Mutating a minibinder against a Pseudomonas response regulator

The target is a two-component system response regulator from Pseudomonas.

Target sequence: MNKVTRISIVDDDTSCRMALSSLVRSLGYEPCLFSCAEAFLASTELDSTDCLISDVHMPGIDGLELQRRLINRGRSIPVIFITAYPKELVRKRALAAGAVCFLAKPYNAQTLIDCIQRIVPMD

Starting binder sequence: SHPEPRAGESDEEFRARVRREARVILKPAYQVIDFLKREGKPAAWVRAAGYDFLFVLEVGYGVVNDEESKERLRELRKVIEEIN

The predicted pose of the binder on its target:
Amino acid sequence: MNKVTRISIVDDDTSCRMALSSLVRSLGYEPCLFSCAEAFLASTELDSTDCLISDVHMPGIDGLELQRRLINRGRSIPVIFITAYPKELVRKRALAAGAVCFLAKPYNAQTLIDCIQRIVPMD
Amino acid sequence: SHPEPRAGESDEEFRARVRREARVILKPAYQVIDFLKREGKPAAWVRAAGYDFLFVLEVGYGVVNDEESKERLRELRKVIEEIN
Repeated sequence: MNKVTRISIVDDDTSCRMALSSLVRSLGYEPCLFSCAEAFLASTELDSTDCLISDVHMPGIDGLELQRRLINRGRSIPVIFITAYPKELVRKRALAAGAVCFLAKPYNAQTLIDCIQRIVPMD
Repeated sequence: SHPEPRAGESDEEFRARVRREARVILKPAYQVIDFLKREGKPAAWVRAAGYDFLFVLEVGYGVVNDEESKERLRELRKVIEEIN
């Protein structure tokens, strides 16, 4: 049996989170949804997440702090950021820390799909 | 499962934000449908993906409940129904 790719989504905006869920599911992957970074960090999904799609600007732990905490815990989960506030300094910091992609909202769906496929190649 | 007002957000500000967010989702929905067609996915798969997006949009647009939003949903539904 082929293992289903699991993509975790962290976004405090319900509409965006659900739309990302639909996109991920449409590609044949299993979405796992979190409304905040704290819930993801506390979850068992850390052990089985193949790709994390995260907002940057969130209440509490923001996306860059989430990325930092994953690194500090020795987790090498590939991260794609999607943000309504795509400041260049934030983009550079995210990429320098190892994020695979840094995308603005509204995102181009093909661009996001390309980013996911760099992490989780078809076949 | 549905959008909620933020602290200090008026009803009008909330509705405007939800409308903007729903519009942000609509273009990716069409782009995913087009991508799946190009990848040769079965029509039933493409329709299922379309209906997933439609459901998400109905939650957002249902909150604003204006005629322009309803027309956008009817247009998307028609596109999905015509996938063969």

Nothing here is measured in an experiment; the structures and the binding effects alike are computational predictions.

Problem: Suppose we are deciding whether to order the binder with glutamine 31 changed to arginine. Does it bind better or worse than the starting design?

Solution: Far worse, by prediction. Gln31, in the binder's first helix, rests against the target's Ala109 and hydrogen bonds to its backbone. With arginine, the binder cannot be placed reliably on the target. A longer, charged side chain may fit this spot poorly. The starting design remains the running best.

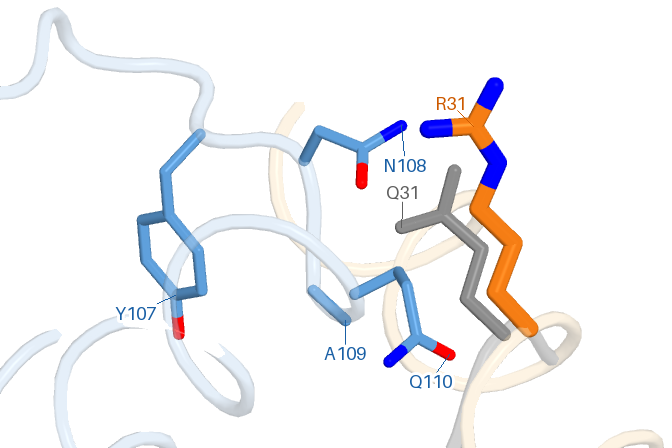
Glutamine 31 to arginine, overlaid on the earlier pose, with the old side chain gray, the new one orange, and target residues Tyr107 through Gln110 blue. Only one of the repeated predictions is pictured each time, with dashes for its possible hydrogen bonds; the text follows the consensus of the predictions, so the two can differ.

Problem: Is alanine 49 to asparagine worth synthesizing if our goal is tighter binding?

Solution: No, it is expected to bind much worse. Ala49, in the binder's second helix, sets its methyl group against the target's Ser26. The variant yields no trustworthy complex, so we can only infer that there is little room for more.

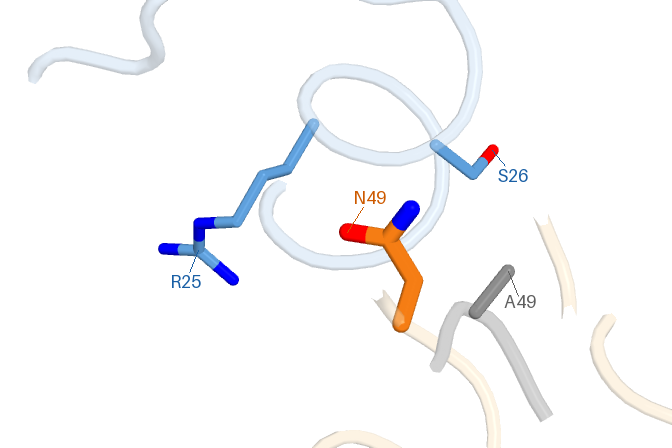
Alanine 49 to asparagine, overlaid on the earlier pose, beside target Arg25 and Ser26.

Problem: What is the binding outcome of aspartate 52 to asparagine?

Solution: A large predicted reduction. Asp52, in the binder's second helix, forms a salt bridge with the target's Arg25. Asparagine has nearly the same shape but no charge, and with it the binding arrangement becomes uncertain. This suggests that the negative charge matters.

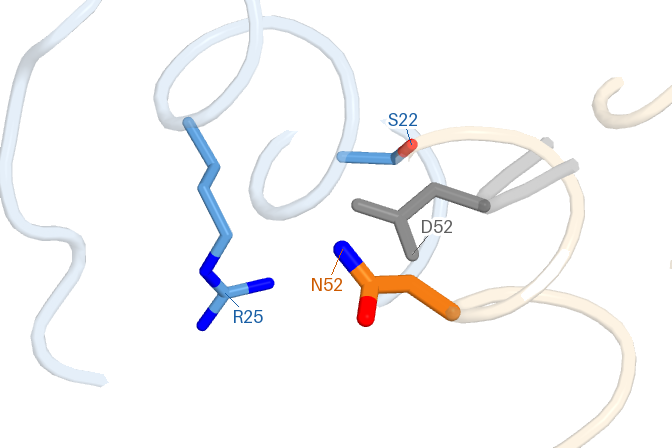
Aspartate 52 to asparagine, with target Ser22 and Arg25.

Problem: Is glutamine 31 to tryptophan neutral as far as binding goes?

Solution: No, it is computed to be very detrimental. A bulky double ring replaces the slim amide that reaches the backbone of the target's Ala109, and no dependable placement emerges. Crowding is a plausible cause, as is losing the amide.

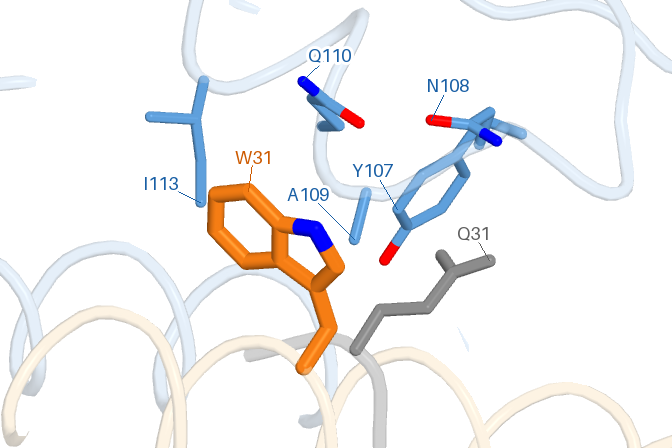
Glutamine 31 to tryptophan, with target Tyr107 through Gln110 and Ile113.

Problem: If we change glutamine 31 to leucine, do we lose affinity?

Solution: Yes, predicted affinity falls sharply. Leucine is close to glutamine in size, but its side chain cannot hydrogen bond to the target's Ala109, and the complex is again ill defined. Modest size is apparently insufficient here.

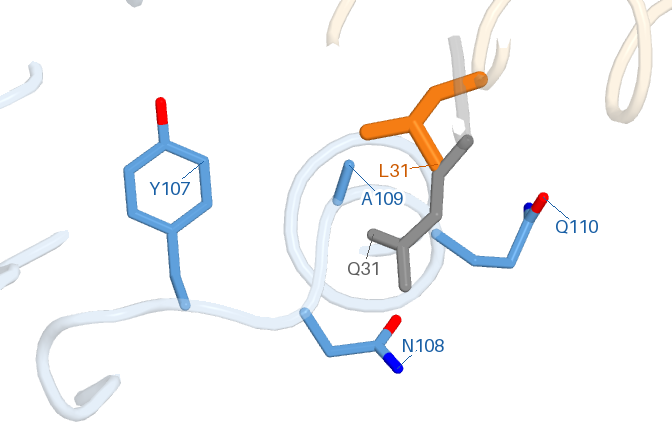
Glutamine 31 to leucine, with target Tyr107 through Gln110.

Problem: What does arginine 19 to lysine do to affinity for the target?

Solution: It raises the predicted affinity. Neither side chain at this position in the binder's first helix keeps in contact with the target, and both are positive, so the contacts do not explain the gain. Lys19 is carried forward in the new running best.

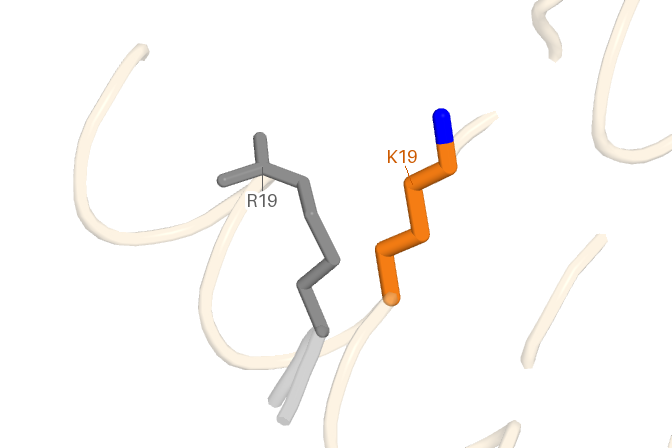
Arginine 19 to lysine, with no target residue near enough to draw.

Problem: Would an order for lysine 70 to leucine give us a better or worse binder than the running best?

Solution: Neither; modelled binding is about the same. Position 70, in the binder's third helix, has no lasting target contact with either residue. Elsewhere, the binder's Glu21 gains a hydrogen bond to the target's Ser15, without evident benefit. We keep the lysine.

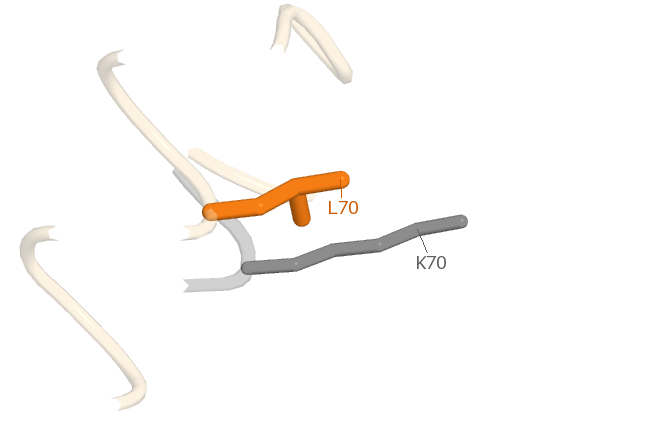
Lysine 70 to leucine, with no target residue close enough to appear.

Problem: Does phenylalanine 53 to isoleucine merit synthesis if we want a tighter binder?

Solution: No, the prediction is much weaker binding. Phe53, in the binder's second helix, lies against the target's Ser22 and Leu23. Isoleucine is also hydrophobic, yet leaves the binder's placement in doubt. Its shorter, branched shape probably cannot cover the same surface as the ring.

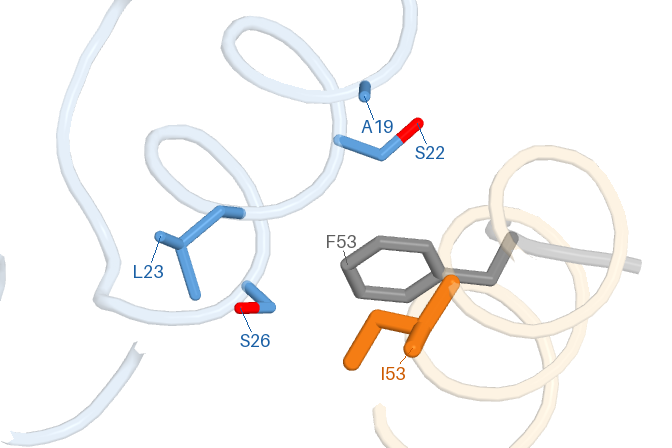
Phenylalanine 53 to isoleucine, with target Ala19, Ser22, Leu23 and Ser26.

Problem: What happens to binding with lysine 41 to isoleucine?

Solution: A steep computed drop. Lys41 sits in a binder loop and only grazes the target's Asp123, while the variant has no reliable bound structure. Charge attraction or the loop's shape might be involved, but so faint a contact hardly explains so large a loss.

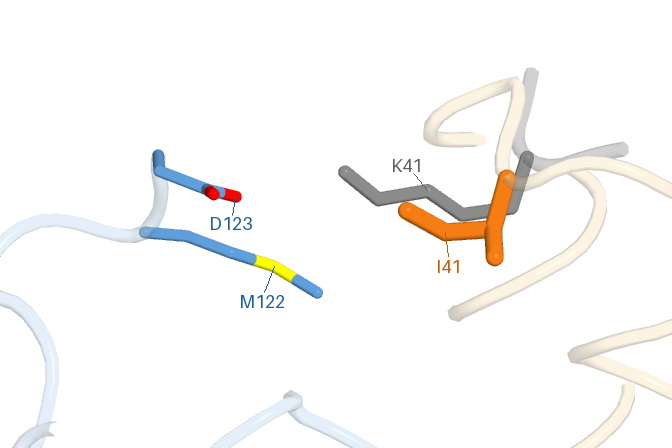
Lysine 41 to isoleucine, overlaid on the earlier pose, near target Met122 and Asp123.

Problem: Is alanine 49 to glutamine a neutral mutation?

Solution: No, it is predicted to harm binding greatly. Where alanine fits against the target's Ser26, glutamine gives no convincing complex. It is more flexible than asparagine but also fares badly, which supports the idea of a cramped site.

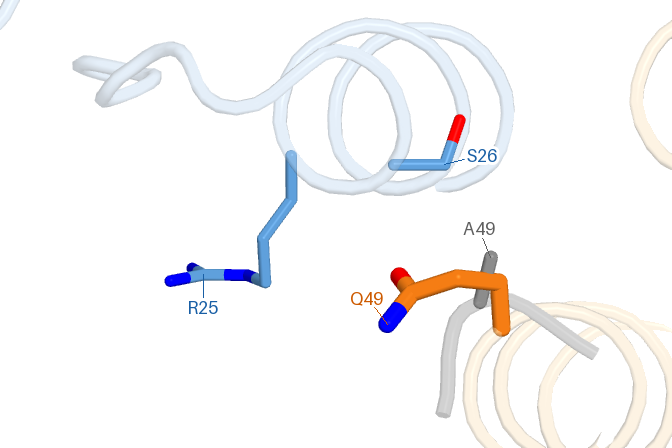
Alanine 49 to glutamine, with target Arg25 and Ser26.

Problem: Does phenylalanine 53 to serine cost us affinity?

Solution: Yes, a great deal of it, by prediction. Serine merely brushes the target's Ser22 and no longer reaches Leu23, and the binder's Ala49 parts from target Ser26. The binder's Val24, Gln31 and Val56 pick up contacts with target Lys105, Asn108 and Ala19, respectively, but these apparently cannot replace the ring's packing.

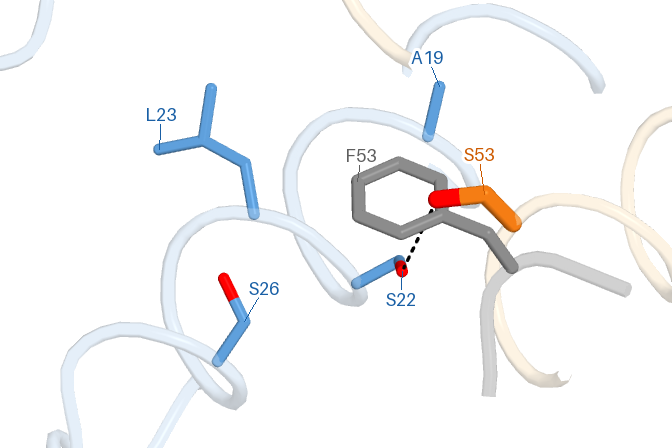
Phenylalanine 53 to serine, with target Ala19, Ser22, Leu23 and Ser26.

Problem: How does glutamate 21 to tyrosine affect affinity?

Solution: It leaves the computed affinity about unchanged. Glu21, in the binder's first helix, holds a negative charge near the target's equally negative Asp13. Tyrosine removes that pairing and leans on the aspartate instead. Perhaps water already softens the repulsion, leaving little to gain. The running best keeps glutamate.

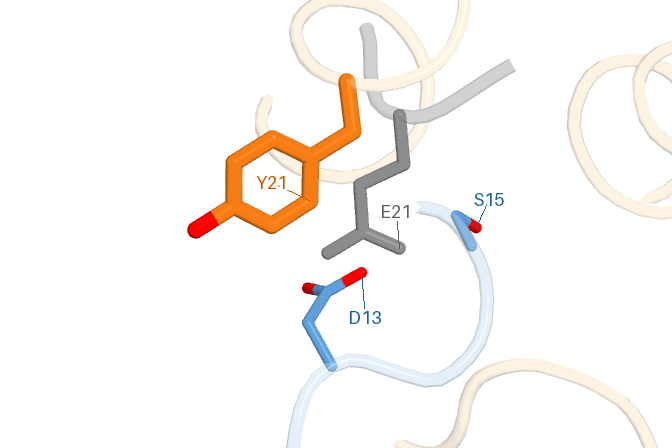
Glutamate 21 to tyrosine, with target Asp13 and Ser15.

Problem: Before ordering tryptophan 45 to leucine, should we expect better or worse binding than the running best?

Solution: Worse; predicted binding drops heavily. Trp45, in the binder's second helix, hydrogen bonds to the backbone of the target's Ser26. Leucine has no side-chain donor and holds no stable contact. The binder's Ala49 also loses target Ser26, and its Asp52 loses the hydrogen bond and packing it has with target Ser22 in the running best. Tryptophan may therefore help seat this whole stretch of helix.

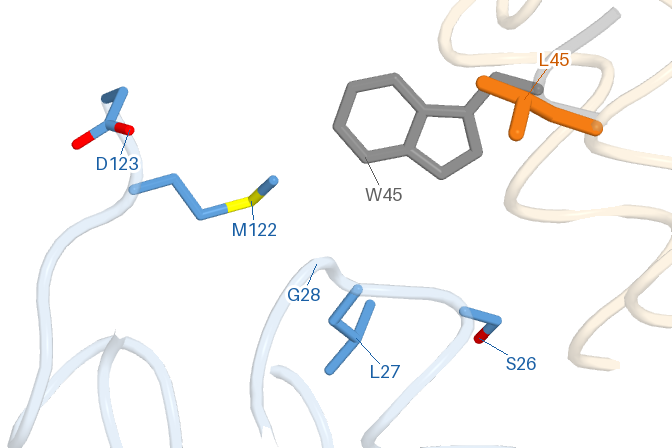
Tryptophan 45 to leucine, with target Ser26, Leu27, Gly28, Met122 and Asp123.

Problem: With tighter binding as the goal, is glutamine 31 to aspartate worth making?

Solution: No, it is modelled to bind far worse. Aspartate preserves both the packing and the backbone hydrogen bond with the target's Ala109. Yet the binder's Ala49 separates from target Ser26, and its Asp52 gives up bonding and packing with target Ser22. The shorter, charged side chain may keep its partner only by shifting the binder. Taken together, the mutations here suggest that glutamine's length and neutral amide both count.

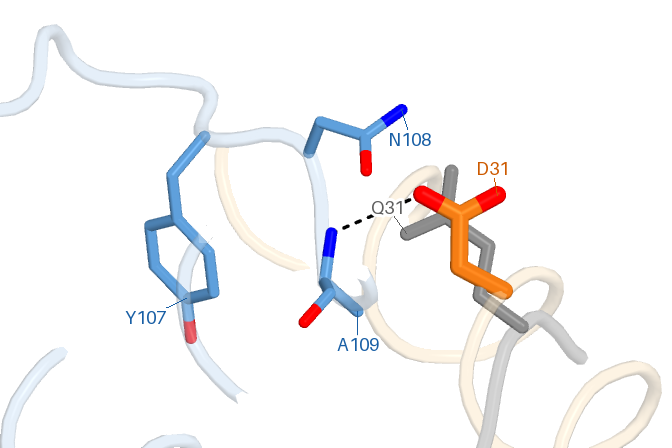
Glutamine 31 to aspartate, with target Tyr107, Asn108 and Ala109.

Problem: What outcome does proline 28 to isoleucine have for binding?

Solution: A large predicted improvement. Both residues lie against the target's Tyr107, but proline lacks the backbone hydrogen that helical bonding needs. Isoleucine may steady the binder's first helix while offering the ring more hydrophobic surface. The binder's Glu21 also gains a hydrogen bond to target Ser15, although that bond brings no evident gain in the step at position 70. Ile28 joins Lys19 in the running best.

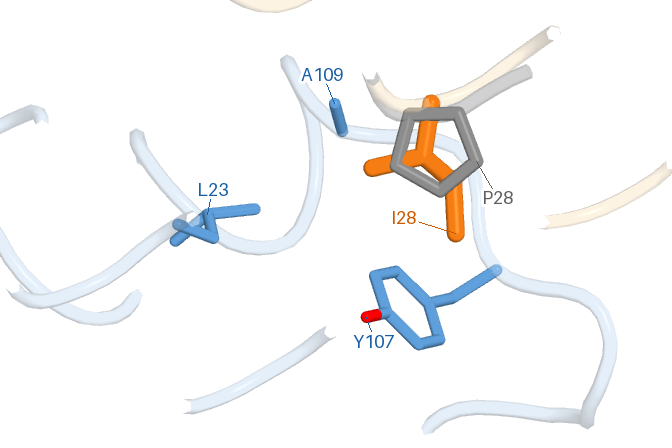
Proline 28 to isoleucine, with target Leu23, Tyr107 and Ala109.

Problem: What does glycine 60 to phenylalanine do to affinity?

Solution: It raises it, according to the prediction. Gly60, in the binder's second helix, makes no sustained target contact, whereas phenylalanine reaches the target's Thr14 and Ser15. The added packing, perhaps helped by a firmer helix, seems to outweigh losing the hydrogen bond between binder Glu21 and target Ser15. This mutation is kept.

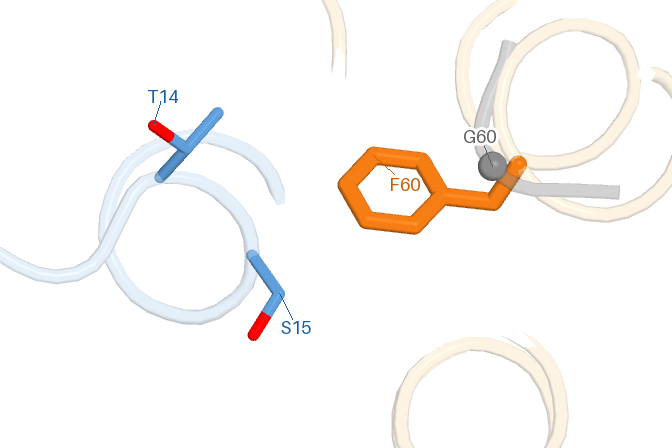
Glycine 60 to phenylalanine, with target Thr14 and Ser15.

The best design overall combines arginine 19 to lysine, proline 28 to isoleucine and glycine 60 to phenylalanine. It is predicted to bind far better than the start, and its interface is modelled with confidence.

Final binder sequence: SHPEPRAGESDEEFRARVKREARVILKIAYQVIDFLKREGKPAAWVRAAGYDFLFVLEVFYGVVNDEESKERLRELRKVIEEIN

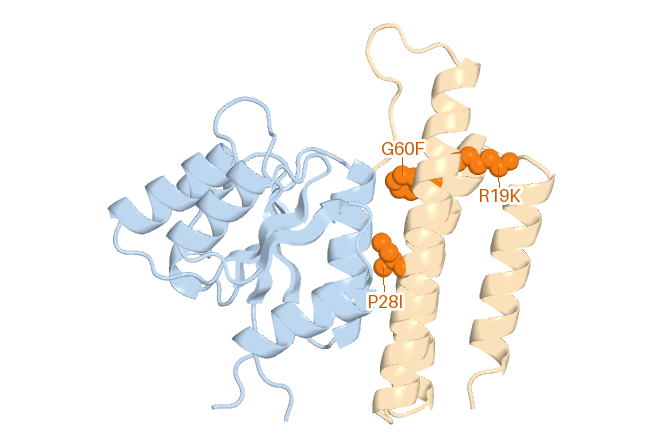
The whole final complex, with the target pale blue, the binder pale orange, and the side chains that differ from the start as orange spheres.

What, then, does this target want from a binder? On the binder's first helix, the predictions favor hydrophobic Ile28 against target Tyr107 and the neutral amide of Gln31 at the backbone of target Ala109. Around them, the binder's Val24, Ile25, Val32 and Phe35 cover a surface that includes target Pro106, Ala19, Leu23, Leu27 and Ile113, and its Arg38 hydrogen bonds to target Gln110, although no step tests these positions. Lysine is preferred to arginine at binder position 19, for reasons the contacts leave open.

On the second helix, the predictions favor the hydrogen bond donor of Trp45 and the small Ala49 at target Ser26, negative Asp52 opposite target Arg25, aromatic Phe53 over target Ser22 and Leu23, and another ring, Phe60, at target Thr14 and Ser15.

They argue against proline at binder position 28, any of the tested replacements for Gln31, isoleucine in place of the loop's Lys41, larger polar residues at 49, removing the charge at 52, and trading the rings at 45 or 53 for smaller side chains.